Reshaping a nanobody against human group IID secretory phospholipase A2

The surface that this nanobody covered on human group IID secretory phospholipase A2 ran from helices and loops near the N terminus to a stretch near the C terminus. It offered aromatic and aliphatic side chains, exposed backbone groups and several positive charges. All structures and outcomes here were computed rather than measured, so each verdict came from a predicted interface and not from an experiment.

Target sequence: GILNLNKMVKQVTGKMPILSYWPYGCHCGLGGRGQPKDATDWCCQTHDCCYDHLKTQGCSIYKDYYRYNFSQGNIHCSDKGSWCEQQLCACDKEVAFCLKRNLDTYQKRLRFYWRPHCRGQTPGC

Starting nanobody: DVQLVESGGGLVQPGGSLRLSCAASGRTSSIIFMGWFRQAPGKEREFIGAIVLIDGKTYYALSEKGRFTISRDNSKNTLYLQMNSLRPEDTAVYYCAAIAFDLLEGGRRKDYWGQGTLVTVSS

Modelled complex:
Amino acid sequence: GILNLNKMVKQVTGKMPILSYWPYGCHCGLGGRGQPKDATDWCCQTHDCCYDHLKTQGCSIYKDYYRYNFSQGNIHCSDKGSWCEQQLCACDKEVAFCLKRNLDTYQKRLRFYWRPHCRGQTPGC
Amino acid sequence: DVQLVESGGGLVQPGGSLRLSCAASGRTSSIIFMGWFRQAPGKEREFIGAIVLIDGKTYYALSEKGRFTISRDNSKNTLYLQMNSLRPEDTAVYYCAAIAFDLLEGGRRKDYWGQGTLVTVSS
Repeated sequence: GILNLNKMVKQVTGKMPILSYWPYGCHCGLGGRGQPKDATDWCCQTHDCCYDHLKTQGCSIYKDYYRYNFSQGNIHCSDKGSWCEQQLCACDKEVAFCLKRNLDTYQKRLRFYWRPHCRGQTPGC
Repeated sequence: DVQLVESGGGLVQPGGSLRLSCAASGRTSSIIFMGWFRQAPGKEREFIGAIVLIDGKTYYALSEKGRFTISRDNSKNTLYLQMNSLRPEDTAVYYCAAIAFDLLEGGRRKDYWGQGTLVTVSS
């Protein structure tokens, strides 16, 4: 669920996701439109696509919970949950590390970005 | 739904001060951020600053030079923008905004806007 995502992103990136990512760019904070603004915003667009795929497979993205371990900088998703729980964990793991890989280009000016300024063609999944 | 109503705009001389208010009503418990934007004639709407409602921390645009302060009342239903040392280039329509997450609609982000209040800085 959303609590899983927020905890994992905080563990992996060291940033509070509600402050640093949810208001960020055109695609972070779940959903969005237009051309992603930078690499961090692209991580979020890709994650939105991952969630959309799971929704088409019948998963309850916001209500399903999964178990995982965070140790030595790595995420280990449990193999004992349902298929949906395992895939949801995989979606969240991917975005968490994508955000970490792009911390060096994170732009404070894109936090609280004005969404109507999100222009261009929205990328497909 | 959330409704936002700005007030406190008007004509002020250069060097003066003005305090804008934004009253929030409706489903205000879903709001996570409130903030201020402005739009000068012929320019795009720009971010001024925001407050996180859960912990009260404020964040300002990098271009902000410390003349503006965001605060809220104890009820947490009214957001303020204190503007000091006003200049003619601060002339704009000022908008209150709220960012909420509606868990009943799948946790999607929803942005709410007021209709704006005009601030004119002129001698």

Residues are numbered sequentially along each chain, not by an antibody scheme. At the outset, the binder's CDR1 and CDR2 loops lay against target I18, L19, W22, P23 and F112, and its framework met target F112, W114 and H117. CDR3 reached target W22, P23, Y62 and R115. Each step applied one or more swaps to the working design, the best found up to that point, and was judged against it.

Step 1 combined K57S in CDR2 with L103E and E105W in CDR3. None of the old residues had a steady contact with the target. Predicted binding improved slightly, and all three swaps were kept. E103 now rested on target Y62, while W105 met target L3 and formed a backbone hydrogen bond with target N6. S57 found no partner, so the CDR3 pair seemed the likelier source of the gain, though no swap was isolated.

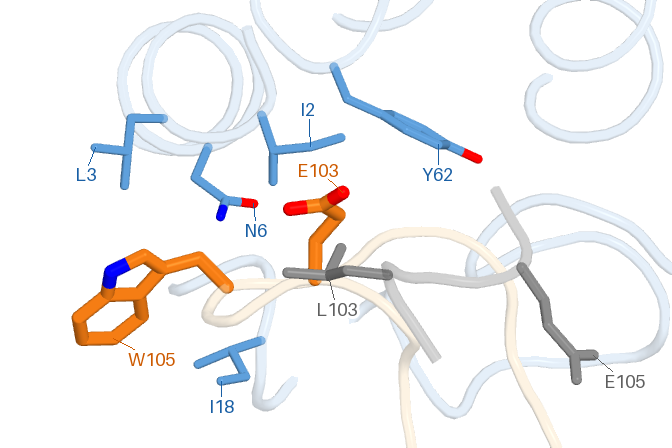
E105W and L103E near target I2, L3, N6, I18 and Y62, with old side chains overlaid in gray, new ones in orange and target residues in blue. Throughout, dashed lines are the polar contacts of just the one model drawn; the discussion ignores those that don't recur across predictions.

Step 2 was R109N in CDR3. The arginine lay against target P23 and R115, despite sharing the latter's charge. It hydrogen-bonded to the backbone of target P23, and its own backbone paired with that of target L30. Predicted binding was greatly reduced, and the swap was dropped. The nanobody could no longer be placed with confidence. Asparagine was probably too short to replace a long side chain that donated a hydrogen bond to the target's backbone.

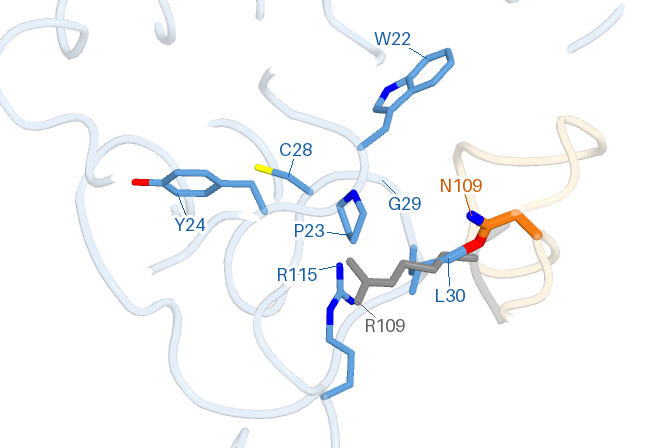
R109N with target W22, P23, Y24, G29, L30 and R115.

Step 3 made V52L in CDR2 with D102Y and R109M in CDR3. V52 touched target L19, D102 grazed target Y62, and R109 held the contacts just described. This variant was expected to be a far weaker binder and was set aside. No reliable pose emerged. Methionine is long but lacks arginine's hydrogen-bond donors, which may have mattered, although the other swaps could have shared the blame.

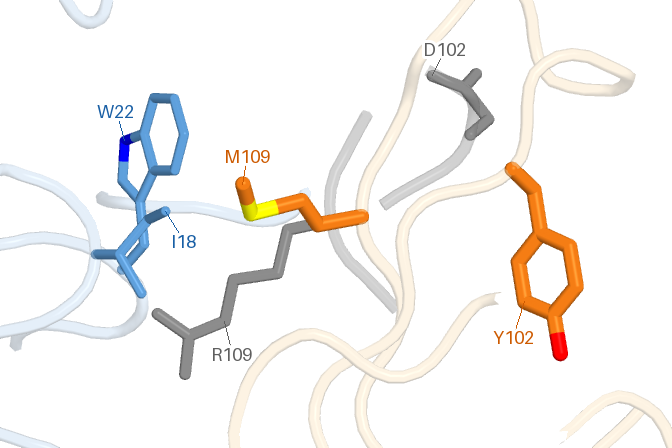
R109M and D102Y near target I18 and W22, with the old binder laid onto the new pose.

Step 4 changed CDR2 with A50M and D55G. A50 sat against target F112, whereas D55 had no lasting partner. Predicted binding improved, and both swaps entered the working design. M50 still met target F112, and G55 made no steady contact. In CDR3, D102 gained a hydrogen bond to target Y62 and E103 reached target I2, while W105 left target L3. Methionine may have fitted the aromatic ring more fully, but the glycine could also have helped by relaxing its loop.

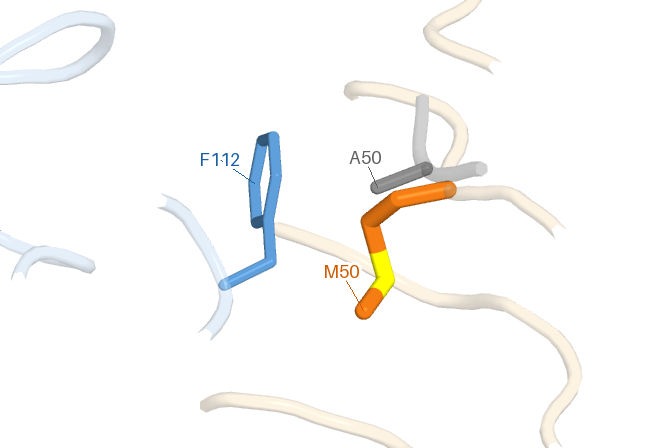
A50M beside target F112.

Step 5 introduced S29D in CDR1, where the serine made no regular contact with the target. Predicted binding was essentially unchanged, so the working design kept serine. Aspartate also stayed clear of the target, which probably explained why the added charge mattered little.

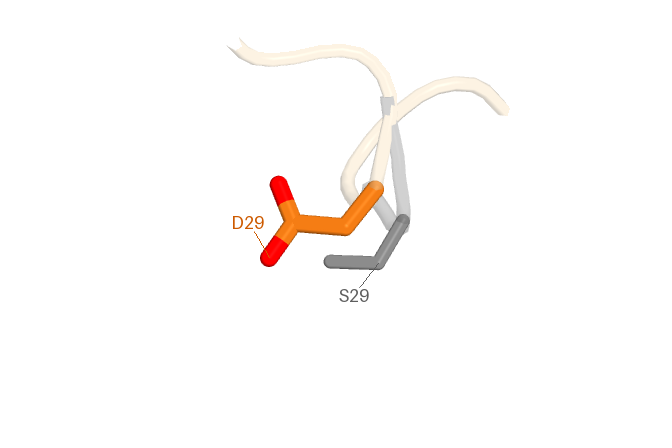
S29D, with no target residue close enough to draw.

Step 6 brought together I32Y in CDR1, Y59I in CDR2 and G107L in CDR3. I32 rested on target I18, Y59 brushed target L19, R111 and F112, and G107 shared a backbone hydrogen bond with target L30. Predicted binding fell sharply, and none was kept. Y32 still met target I18, and I59 lay on target R111 and F112. L107 touched target I2 and W22 but lacked the backbone bond, and binder D102 lost target Y62. Bulk at position 107 may have displaced CDR3, though three simultaneous swaps left the cause open.

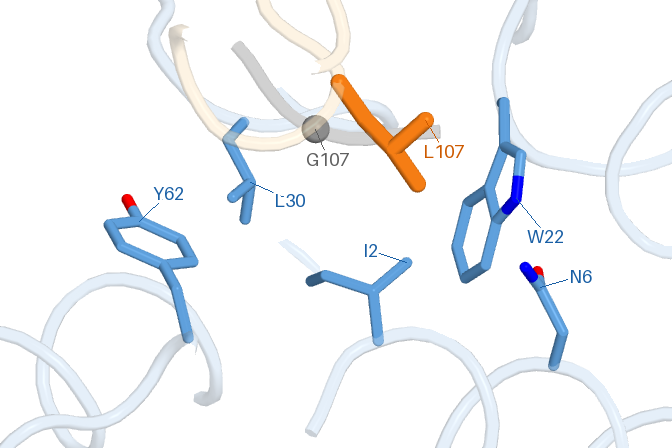
G107L among target I2, N6, W22, L30 and Y62.

Step 7 paired Y59E with R109H. Y59 had only the light contacts noted above, while R109 by now hydrogen-bonded to the backbones of both target P23 and Y113. The result was expected to be a much weaker binder and was discarded. Its placement on the target was uncertain. Histidine probably could not match arginine's reach, although an effect of the glutamate could not be excluded.

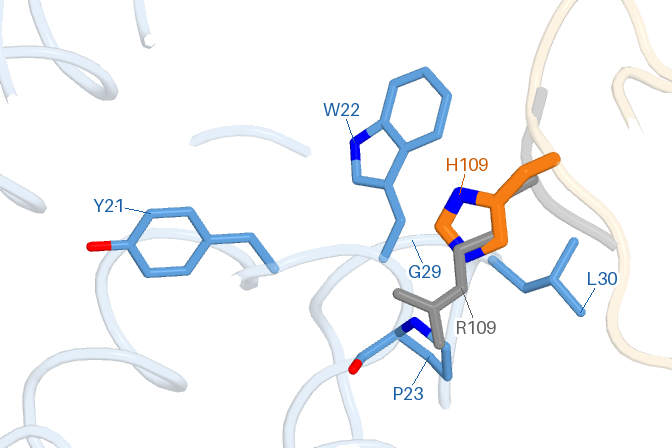
R109H near target Y21, W22, P23, G29 and L30, with the old binder superimposed on the new pose.

Step 8 tested W105K in CDR3. The tryptophan lay on target I18 and made backbone hydrogen bonds with target N6 and W22. Predicted binding was greatly reduced, so tryptophan stayed. Lysine held no steady contact, binder F33 lost target P23 and F112, and the bond from binder D102 to target Y62 disappeared. A flexible, charged side chain apparently suited this largely nonpolar patch poorly.

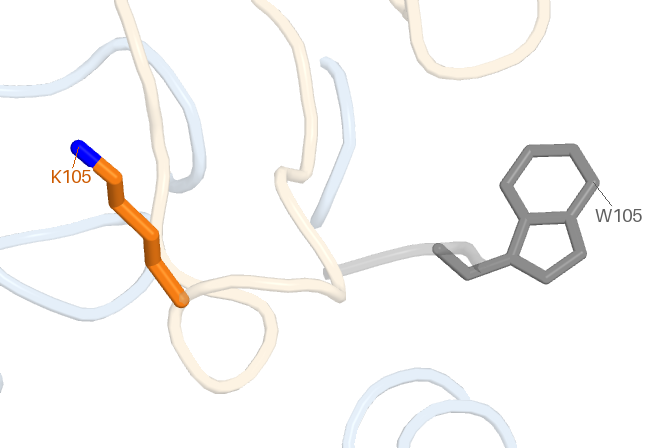
W105K, with the old binder laid onto the new pose and no target residue near enough to draw.

Step 9 made D111H near the end of CDR3, where the aspartate sat against target R115. Predicted binding was reduced, and the swap was rejected. Histidine still touched that arginine, but framework contacts shifted: binder E44 gained a salt bridge with target R119, while binder R45 and F47 lost target W114 and F112, respectively. A negative charge may have been useful where target R115 and binder R109 came close together.

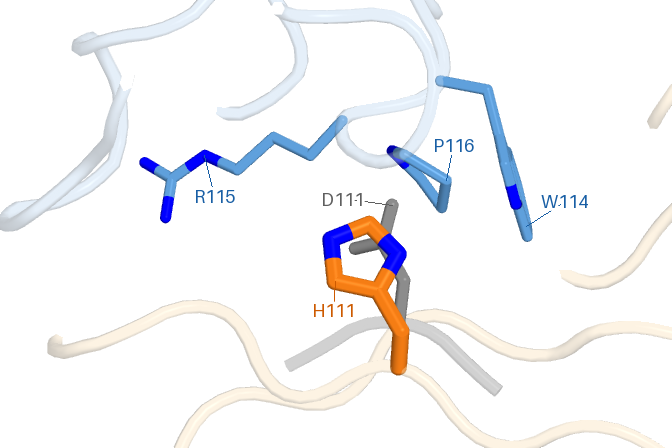
D111H beside target W114, R115 and P116.

Step 10 tried G107I alone, replacing the glycine whose backbone bonded to target L30. The variant was expected to be a far weaker binder, and glycine was retained. Isoleucine preserved that bond and added contacts with target I2, W22, G29 and L30, yet binder D102 lost target Y62, as it had in step 6. Both variants suggested that a bulky residue here gained local contacts at the expense of the loop's overall fit.

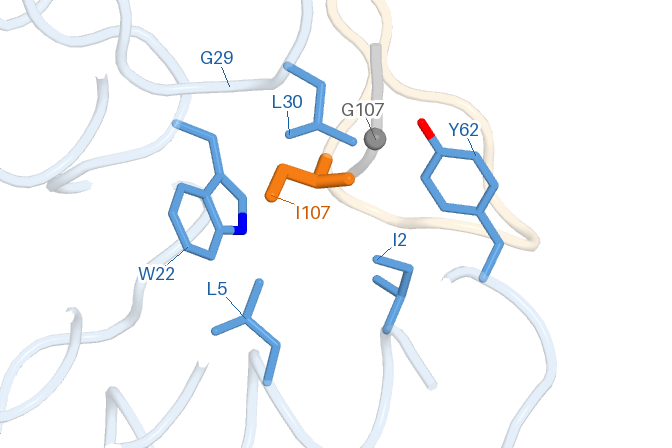
G107I among target I2, L5, W22, G29, L30 and Y62.

Step 11 was V52S in CDR2, at a valine that now only skimmed target L19. Predicted binding improved, and serine joined the working design. It touched that leucine just as lightly, and nothing new formed elsewhere, so the contacts did not explain the gain. A small polar residue may simply have suited a position with little to bury.

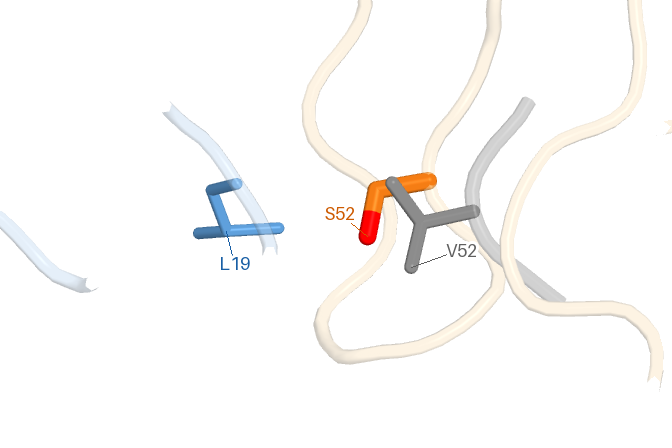
V52S beside target L19.

Step 12 introduced E103F in CDR3, where glutamate lay against target I2 and Y62. Predicted binding was slightly reduced, and glutamate remained. Phenylalanine kept both partners, but binder D102 lost its hydrogen bond to target Y62 and binder R109 no longer packed against target P23. The ring may have nudged the loop without adding a useful contact.

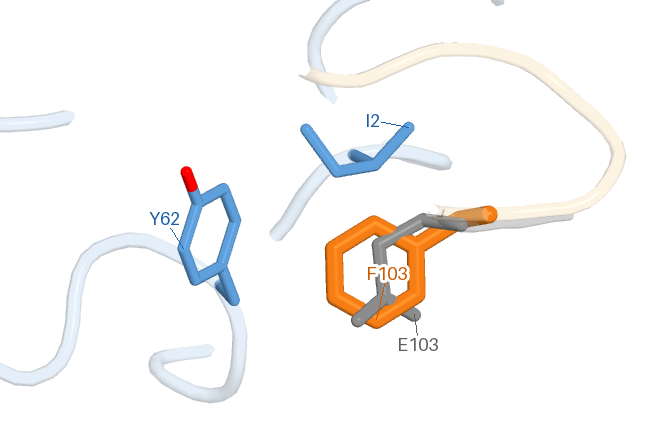
E103F with target I2 and Y62.

Step 13 made W105L, replacing a tryptophan that touched target L3 and I18 and formed backbone hydrogen bonds with target N6 and W22. This design was expected to be a weaker binder and was not adopted. Leucine kept the bond to target N6 and leaned on target W22, but lost the other interactions, and binder G107 lost its bond to target L30. Taken with the lysine result, this suggested that nonpolar character helped, but that tryptophan's broad ring mattered too.

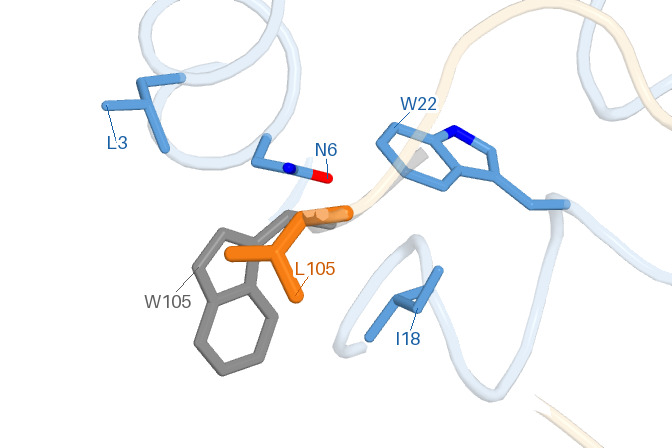
W105L with target L3, N6, I18 and W22.

Step 14 combined D102F and R109V in CDR3. D102 hydrogen-bonded to target Y62, and R109 to the backbones of target P23 and Y113. Predicted binding dropped steeply, and both swaps were abandoned. As with every replacement of R109, no dependable pose was found. Loss of the arginine was the likely cause, and the contribution of D102 was never tested alone.

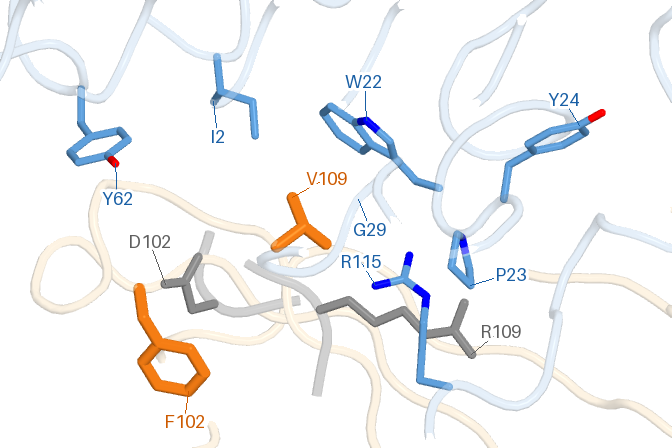
R109V and D102F with target I2, W22, P23, Y62 and R115.

The best design was therefore the one from step 11, carrying A50M, V52S, D55G, K57S, L103E and E105W. It was expected to be a far stronger binder than the starting nanobody, although its interface was predicted with only moderate confidence.

Final sequence: DVQLVESGGGLVQPGGSLRLSCAASGRTSSIIFMGWFRQAPGKEREFIGMISLIGGSTYYALSEKGRFTISRDNSKNTLYLQMNSLRPEDTAVYYCAAIAFDELWGGRRKDYWGQGTLVTVSS

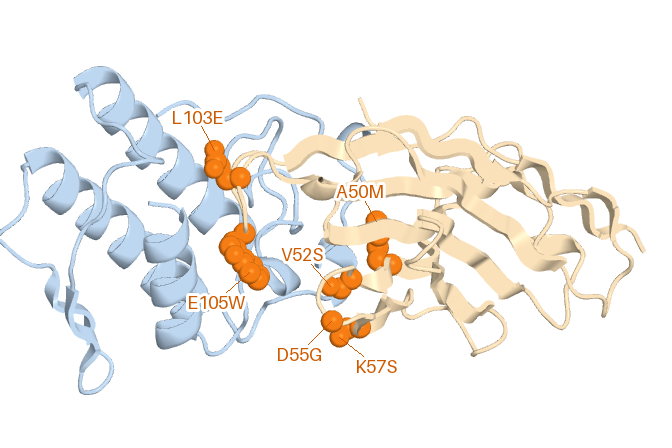
The final complex, with the target in pale blue, the binder in pale orange and side chains that differ from the start as orange spheres.

Against this target, the predictions favored a CDR3 with arginine at 109 to reach the backbone of target P23 and Y113, tryptophan at 105 to cover target L3 and I18, and glycine at 107 beside target L30. They preferred aspartate to histidine at binder position 111 and, slightly, glutamate to phenylalanine at 103. The hydrogen bond from binder D102 to target Y62 often vanished in poorer variants. Nonpolar contact completed the modelled interface, with binder F33, F47 and M50 on target F112, binder F37 and W113 on target W114, and binder F101 on target W22, while serine was preferred to valine at binder position 52. The changes to avoid, by these predictions, were replacing binder R109, adding bulk at 107, and trading the ring at 105 for a smaller or charged side chain.